# A nanobody against a Lactococcus phage head-tail connector protein

The target is a gp6-like head-tail connector protein from a Lactococcus phage, or possibly one domain of it. The site of interest combines a helical surface with neighboring loops and is rich in charged and polar side chains.

Target sequence: MTLEEIKTWVDNKLSAFKLRMRIGSNAEDKNLRQMLTSSATTLIRLTGARDLDDPTLVSLIFDRARYEYNDALDEFVGNYHEEINMLYVQYGLEGDADDNKPETGQE

Starting nanobody, 116 residues: QVQLVESGGGLVRTGGSLRLSCAASGSSLSYLLFKWYRQAPGLQREWIATIRFSGRVEYASSVEGRFTGSRENEETVYLYLNNLEPEDTAVYYCEVEDFLREEYYWGQGTQVTVSS

Co-folded model of the target and the binder:
Amino acid sequence: MTLEEIKTWVDNKLSAFKLRMRIGSNAEDKNLRQMLTSSATTLIRLTGARDLDDPTLVSLIFDRARYEYNDALDEFVGNYHEEINMLYVQYGLEGDADDNKPETGQE
Amino acid sequence: QVQLVESGGGLVRTGGSLRLSCAASGSSLSYLLFKWYRQAPGLQREWIATIRFSGRVEYASSVEGRFTGSRENEETVYLYLNNLEPEDTAVYYCEVEDFLREEYYWGQGTQVTVSS
């Protein structure tokens, strides 16, 4: 996924994120977009996720951005490690199905 | 469950100052996010300040430079109101979010009245 695809997704999700955060003002929109972009980029790298419409990924991106907005980012991984690991396993297994690994010697 | 007690409101003259406080009690008090709002008669409730976990404070433009928020500890915050004008007359509310549960609690409010 390109950064431009992630930024487009962020623009589409900004209103939903603001509703969850109970933010009624537009004054912080630039900052919120940056936090969502950083969170999406980070979680894609950590999990190998390839589907920005995956509800678990969306929830994690929103949760990480919420932690960052409220100066609690240091606590995020510890509180969400099971969900992060679940995505990591899910997308790793999907990717590994097509690996061209050498066969072990059977002779 | 979180319970909130706001205090410090009262009647002051134009140019006066007040200190409002918001104290939370209950369980799980280490992850409380505090916001201050006010509501003047006949108007919608207005956000005025957010106090982050770090104690850093963000303000609405209408009060920036005159109001100062601070966090004393995990369960108590203050709002210092300086250079008060009659348009600052309102009921001032504290909102707290239990961050981990995403549950929200409001105090009953404290009345600030600024006379000319």
């Amino acid at each position: 996924m390109t950064l431009e695809e992630i930024k487009t997704w962020v623009d589409n999700k900004l209103s939903a994120f603001k509703l969850r955060m109970r933010i009624g003002s537009n004054a912080e929109d630039k900052n919120l977009r940056q936090m969502l972009t950083s969170s999406a980029t980070t979680l894609i790298r950590l999990t190998g996720a390839r589907d920005l419409d995956d509800p678990t990924l969306v929830s994690l991106i929103f949760d990480r951005a919420r932690y960052e907005y409220n100066d609690a980012l240091d606590e995020f991984v510890g509180n969400y490690h099971e969900e992060i690991n679940m995505l990591y396993v899910q997308y790793g297994l999907e990717g590994d199905a097509d690996d061209n690994k050498p066969e072990t010697g059977q002779e | 469950q979180v319970q909130l007690v706001e205090s410090g409101g009262g009647l002051v003259r134009t140019g006066g100052s007040l200190r409002l406080s918001c104290a939370a009690s209950g369980s799980s008090l280490s992850y409380l996010l505090f916001k201050w709002y006010r509501q003047a008669p006949g108007l919608q409730r207005e956000w005025i300040a957010t106090i982050r976990f770090s104690g850093r404070v963000e303000y609405a433009s209408s009060v920036e430079g005159r109001f100062t928020g601070s966090r004393e500890n995990e369960e108590t915050v203050y709002l210092y109101l300086n250079n008060l004008e009659p348009e600052d007359t309102a009921v001032y509310y504290c909102e707290v979010e239990d961050f981990l549960r995403e549950e929200y609690y409001w105090g009953q409010g404290t009345q600030v009245t600024v006379s000319s």

One side of the site runs from target R20 to E28. The other runs from D63 to N79, with D71 in a loop between helical stretches. Numbering is sequential along each chain, so nanobody positions follow no antibody scheme.

All structures and binding outcomes here are predictions, with no affinity measurements behind them. Each trial is compared with the parent sequence, the best design up to that point. The starting nanobody has no reliably modelled binding position.

## The center, around target R66, Y69 and N70

Trial 1 makes L33T in CDR1, and computed binding goes up sharply. The nanobody now settles onto the target, with T33 hydrogen bonding to target N70. Threonine is smaller than leucine and carries a hydroxyl, so it probably both fits the space better and gives the asparagine amide a partner. L33T is carried forward.

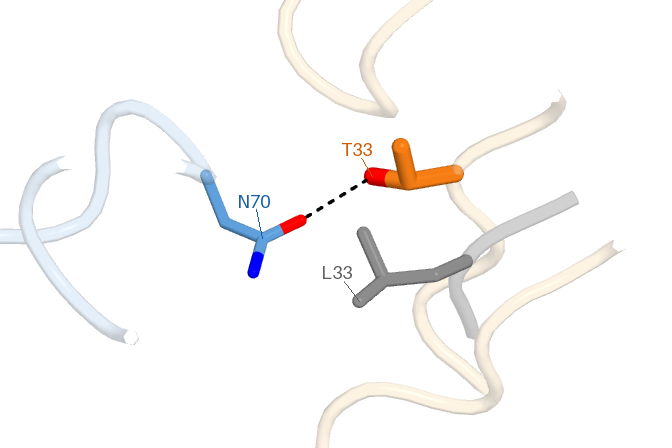
L33T beside target N70, with the old side chain in gray, the new one in orange and target residues in blue. Throughout, dashed lines are the polar contacts of just the one model drawn; the description keeps to bonds found in a majority of the models.

In trial 2, E97Q in CDR3 is predicted to bind far worse. E97 forms a salt bridge with target R66 and a hydrogen bond with N70, whereas the neutral glutamine only grazes M21, Y69 and N70. Binder F53 also loses its packing against N70, and F99 its packing against R66. In this parent sequence, the charge seems to hold the surrounding contacts together, and E97 stays.

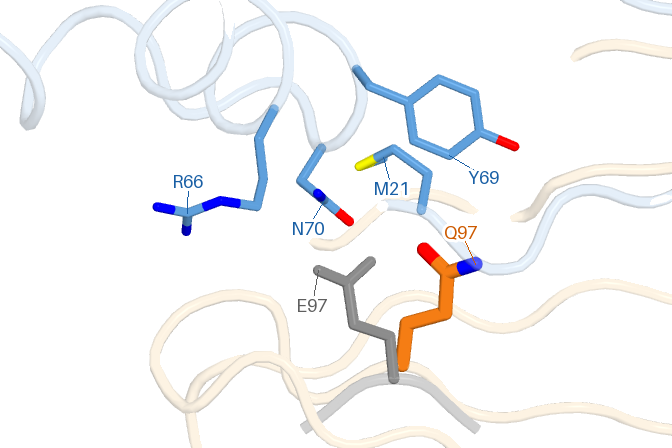
E97Q with target M21, R66, Y69 and N70.

Trial 3, F99W in CDR3, ranks far worse. F99 lies against target R66, Y67, N70 and A72, and its backbone hydrogen bonds to R66. Tryptophan keeps most of this but no longer rests on R66. Binder E97 loses its bonds to R66 and N70, and K35 its packing with Y69, although R52 gains a salt bridge to target E28. The larger ring likely disturbs its neighbors, so phenylalanine remains.

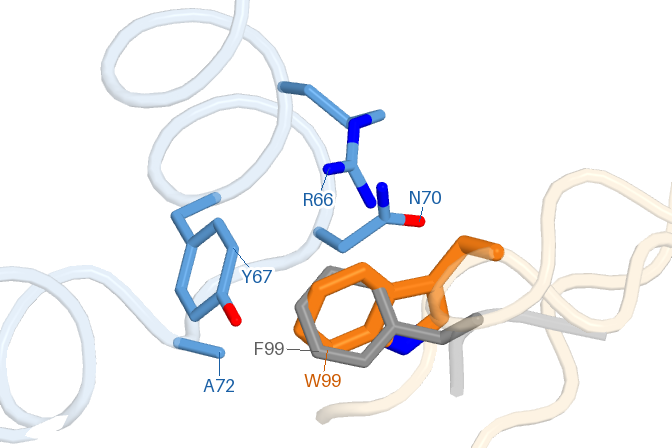
F99W with target R66, Y67, N70 and A72.

Trial 4 combines K35R+S54G, in CDR1 and CDR2, and is computed to be strongly unfavorable. In the parent sequence, K35 pairs with target E28 and both touches and hydrogen bonds to Y69, while S54 sits against D71 and hydrogen bonds to it. The variant cannot be placed reliably. Arginine keeps the charge with a bulkier tip, and glycine removes the hydroxyl. Either could be responsible, and neither is kept.

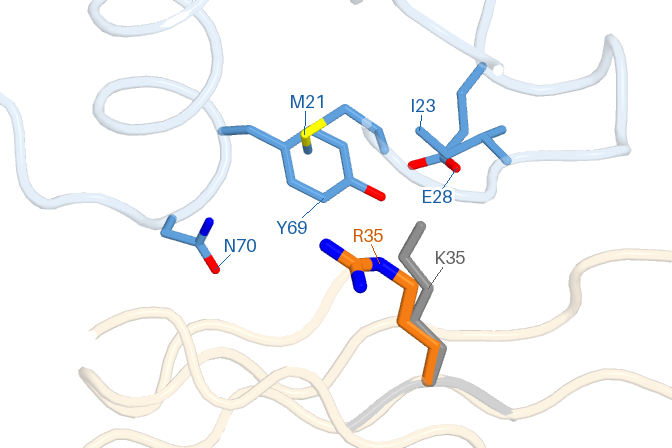
K35R overlaid on the parent complex, with target M21, I23, E28, Y69 and N70.

## The Y69 to D71 stretch and its flanks

Trial 5 puts T50Y+R52K into CDR2, and the pair is predicted to bind worse. T50 hardly reaches target E28 and Y69, while tyrosine leans on Y69 and hydrogen bonds to N70. K52 reproduces the contacts of R52, bonding to the Y69 backbone and lying along N70 and D71. Binder Y31 gains contacts with E75 and N79, but K35 loses its hold on Y69 and framework W47 leaves E28. The new ring may displace a more useful interaction, though the two changes cannot be separated. Both are dropped.

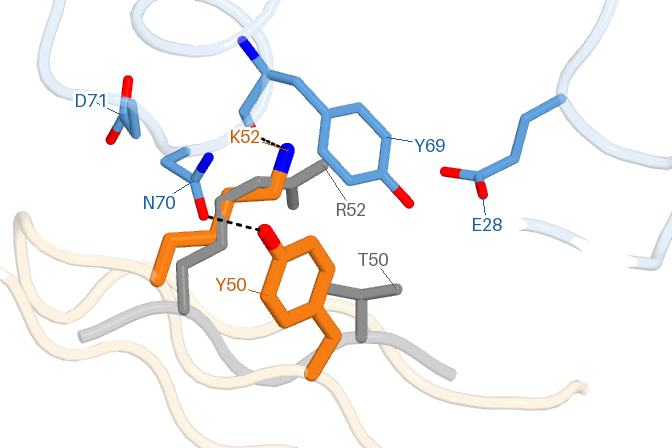
T50Y+R52K with target E28, Y69, N70 and D71.

With R52L+F99Q+Y104D in trial 6, computed binding goes down steeply. No dependable complex emerges. The changes remove the arginine lying along target N70 and D71, the ring against R66 to A72, and the CDR3 tyrosine resting on M21 and R22. With so much altered, no single loss can be blamed, and the parent sequence stands.

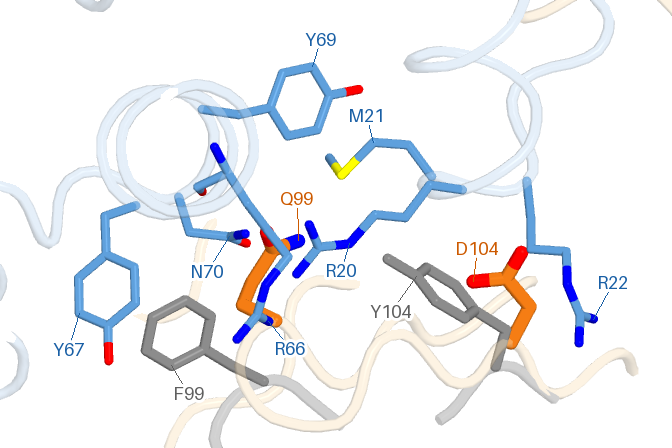
F99Q+Y104D overlaid on the parent complex, with target R20 to R22, R66, Y67, Y69 and N70.

Trial 7, T33L+R52K+Y104N, also ranks far worse. Again the nanobody finds no convincing position. Restoring leucine removes the hydroxyl that bonds to target N70, which trial 1 makes the likeliest cause. Lysine at 52 and the loss of the Y104 ring from M21 and R22 may contribute, and all are discarded.

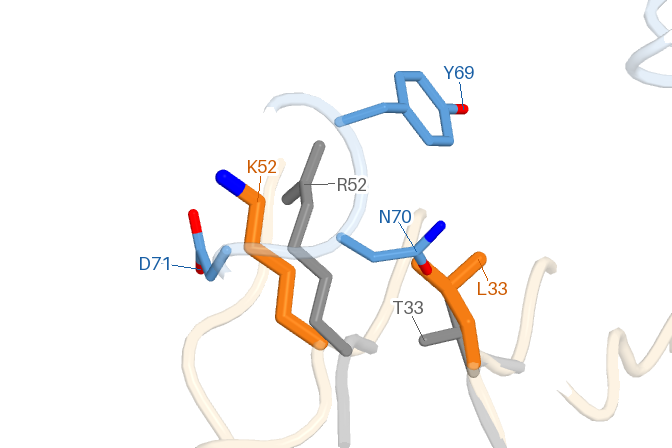
T33L+R52K overlaid on the parent complex, with target Y69, N70 and D71.

Trial 8 introduces T50I+R52G+R56D in CDR2 and is predicted to be very harmful. The parent sequence flanks target D71 with R52 and R56, the latter in a salt bridge. The variant removes both positive charges, adds a negative one and docks differently: I50 meets target Y88, V89, G92 and L93, G52 skims that region, and D56 hydrogen bonds to N85. Plausibly the loop no longer suits the acidic D71, and the changes are rejected.

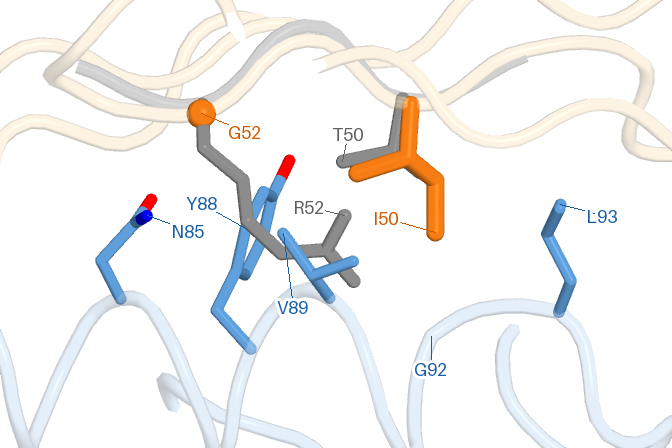
T50I+R52G with target N85, Y88, V89, G92 and L93, the parent nanobody overlaid on the variant's pose.

## The acidic patch and the M21 to R22 edge

In trial 9, S54R+E97Q+Y104Q is predicted to bind better. Where S54 bonds to target D71, R54 bonds to that residue's backbone and reaches D74 and E75 with salt bridges. Q97 gives up R66 and N70 for a hydrogen bond to the M21 backbone. Q104 replaces the ring on M21 and R22, lying against R22 and bonding to its backbone. W47 gains contact with target A27, while K35, F53 and F99 each lose some packing.

E97Q alone is strongly unfavorable in trial 2, so its cost is evidently offset or altered here. Arginine among acidic residues is an attractive explanation, but this trial does not isolate it. All three changes enter the parent sequence.

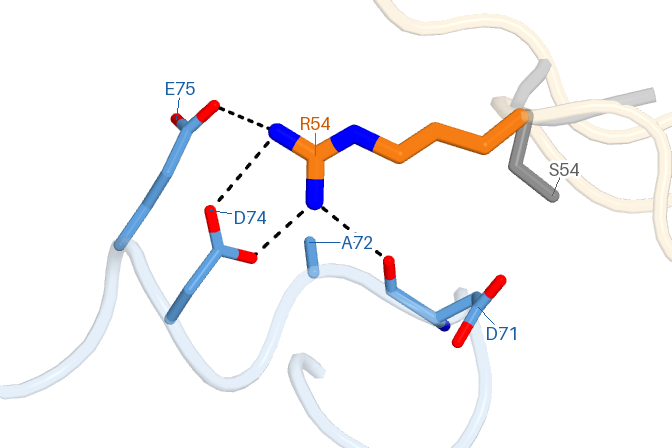
S54R with target D71, A72, D74 and E75.

Trial 10 tests T33Y+F53R+Q104E, and computed binding drops a long way. The model no longer gives a trustworthy complex. A large ring replaces the threonine at target N70, arginine replaces the ring on A72, and an acid replaces the amide at R22. The new charges look complementary to nearby target residues, but they do not rescue the combination. Crowding at position 33 is one possible cause, and nothing is retained.

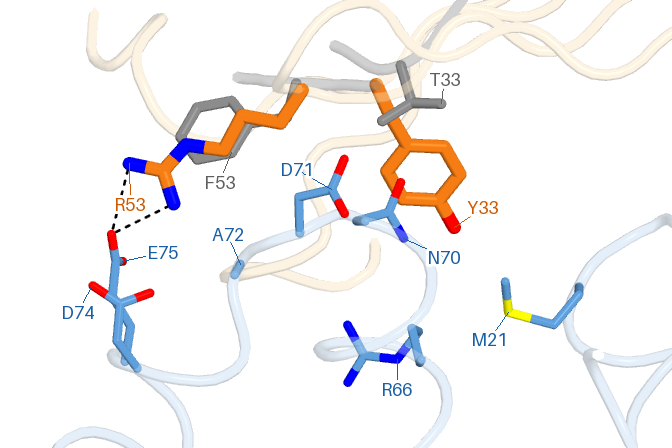
T33Y+F53R with target M21, R66, N70, D71, A72, D74 and E75.

E58L+F99M, trial 11, is computed to be highly unfavorable. This variant also lacks a well-defined position. In the parent sequence, CDR2 E58 hydrogen bonds to target N31 but sits near the like-charged E28, and F99 covers N70 and A72. Leucine would remove both the repulsion and the bond, while flexible methionine may be a poor substitute for a flat ring. Neither is tested alone, and both are set aside.

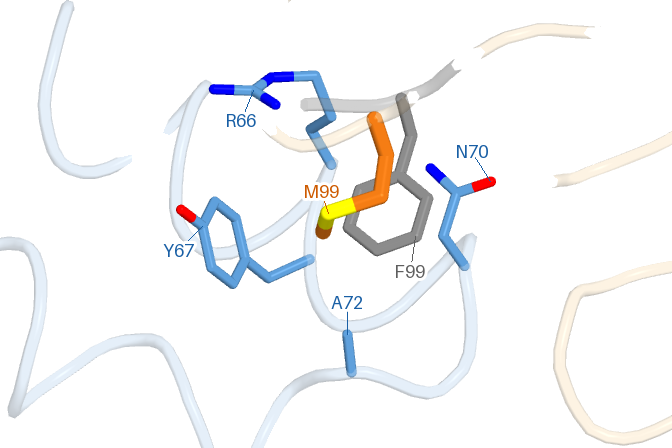
F99M with target R66, Y67, N70 and A72.

Trial 12 is the single change R54L, and it ranks far worse. Leucine touches target D71 and bonds to it through the backbone, but the salt bridges to D74 and E75 are gone. Binder R56 also loses its salt bridge to D71, and new contacts from Y31 to A72 and E75 do not compensate. This suggests that the acidic patch favors a polar, preferably positive, partner. R54 stays.

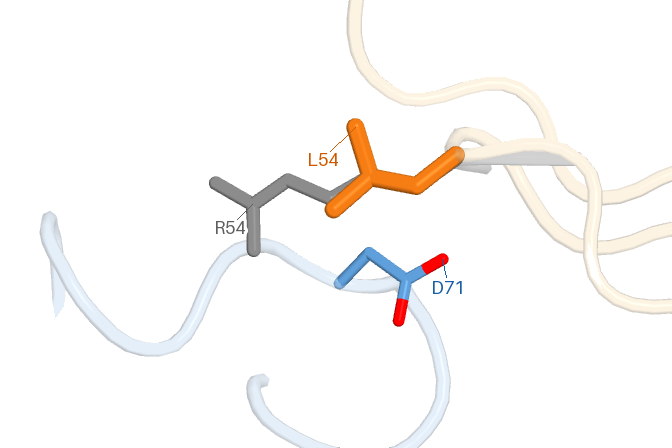
R54L with target D71, the parent nanobody overlaid on the variant's pose.

## The surfaces around target A72, E28 and R66

Trial 13 makes F53Y+E58S in CDR2 and is predicted to be helpful. Y53 keeps the ring against target A72 and adds a hydrogen bond to E75. S58 gives up the bond to N31 and only brushes E28, removing a close approach between two acids. Both the new hydroxyl and the reduced repulsion could help, and the pair is carried forward together.

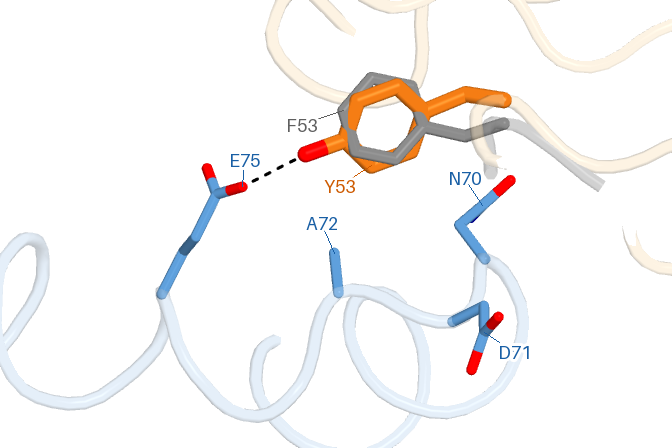
F53Y with target N70, D71, A72 and E75.

For T33W+K35I, both in CDR1, trial 14 gives a large fall in computed binding. W33 spreads over target M21, Y69 and N70 but lacks the threonine's hydrogen bond. I35 scarcely reaches R22 and abandons E28 and Y69. Binder R52 shifts from D71 toward those two residues, W47 leaves E28, and Y53 loses E75. Hydrophobic bulk seems a poor exchange for these polar interactions, so T33 and K35 remain.

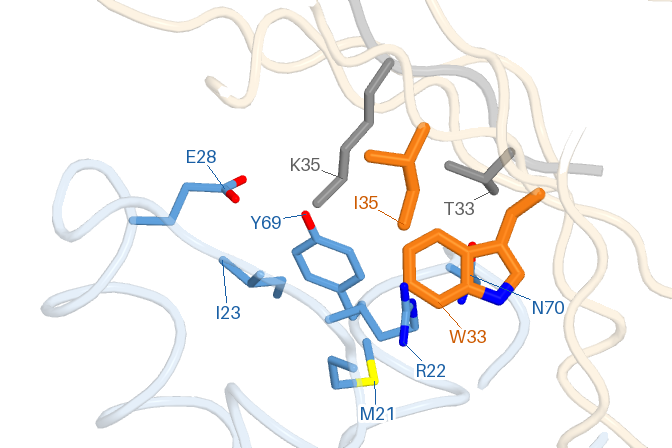
T33W+K35I with target M21, R22, I23, E28, Y69 and N70.

Trial 15 places E102Y+Q104Y in CDR3 and is predicted to bind much worse. E102 forms salt bridges with target R20 and R66 despite the nearby D63, and its backbone bonds to R22. Y102 lies against both arginines and hydrogen bonds to D63 and R66, but carries no charge. Y104 covers M21 and R22 and bonds to the M21 backbone, while R54 and Q97 lose their bonds to the target backbone. Since earlier parent sequences accommodate Y104, the lost charge is the stronger suspect. Both changes are dropped.

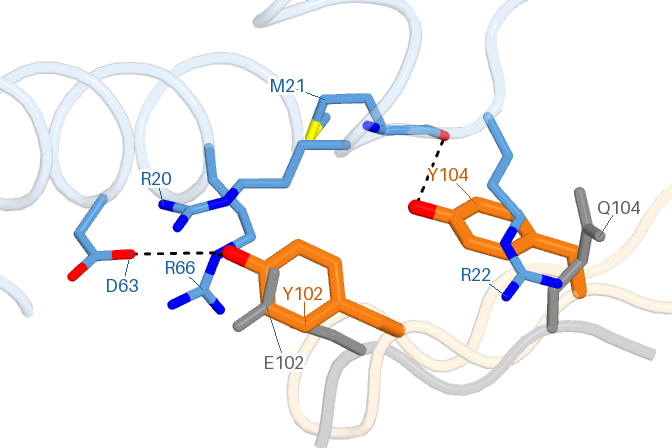
E102Y+Q104Y with target R20, M21, R22, D63 and R66.

In trial 16, Y53G ranks worse. Glycine makes no lasting contact, forfeiting the packing with target A72 and the hydrogen bond to E75. Binder R56 gains some contact with D71, apparently too little to replace the ring. Y53 is kept.

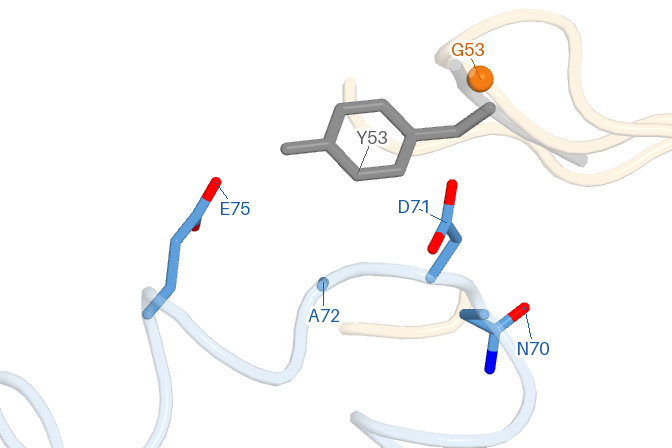
Y53G with target N70, D71, A72 and E75.

## The whole interface

The best design is that of trial 13, carrying L33T+F53Y+S54R+E58S+E97Q+Y104Q. It is predicted to bind far better than the start, with a confidently modelled interface.

Final sequence: QVQLVESGGGLVRTGGSLRLSCAASGSSLSYLTFKWYRQAPGLQREWIATIRYRGRVSYASSVEGRFTGSRENEETVYLYLNNLEPEDTAVYYCEVQDFLREEQYWGQGTQVTVSS

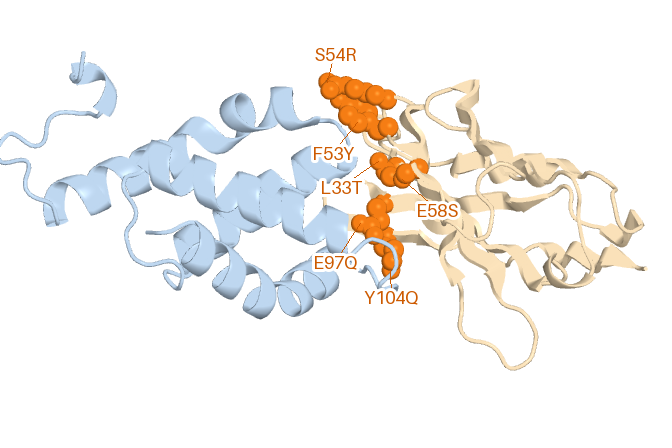
The final complex, with the target in pale blue, the nanobody in pale orange and side chains that differ from the start as orange spheres.

The predictions favor a small polar residue at binder position 33, facing target N70, and rings beside it: phenylalanine at 99 against Y67, N70 and A72, and tyrosine at 53 against A72 and E75. They also favor matched charges. Binder R52, R54 and R56 line the stretch around target D71, D74 and E75, K35 meets E28 and Y69 with W47 nearby, and E102 meets R20 and R66. The evidence for R54 is direct, while the other charges are tested only in combinations.

Glutamines at 97 and 104 serve the target's M21 to R22 edge, though Q97 is favorable only as part of a combination, and neutral S58 avoids an acid beside E28. The predictions argue against bulky hydrophobic residues at 33, a larger ring at 99, a missing side chain at 53, and trading salt bridges for extra packing.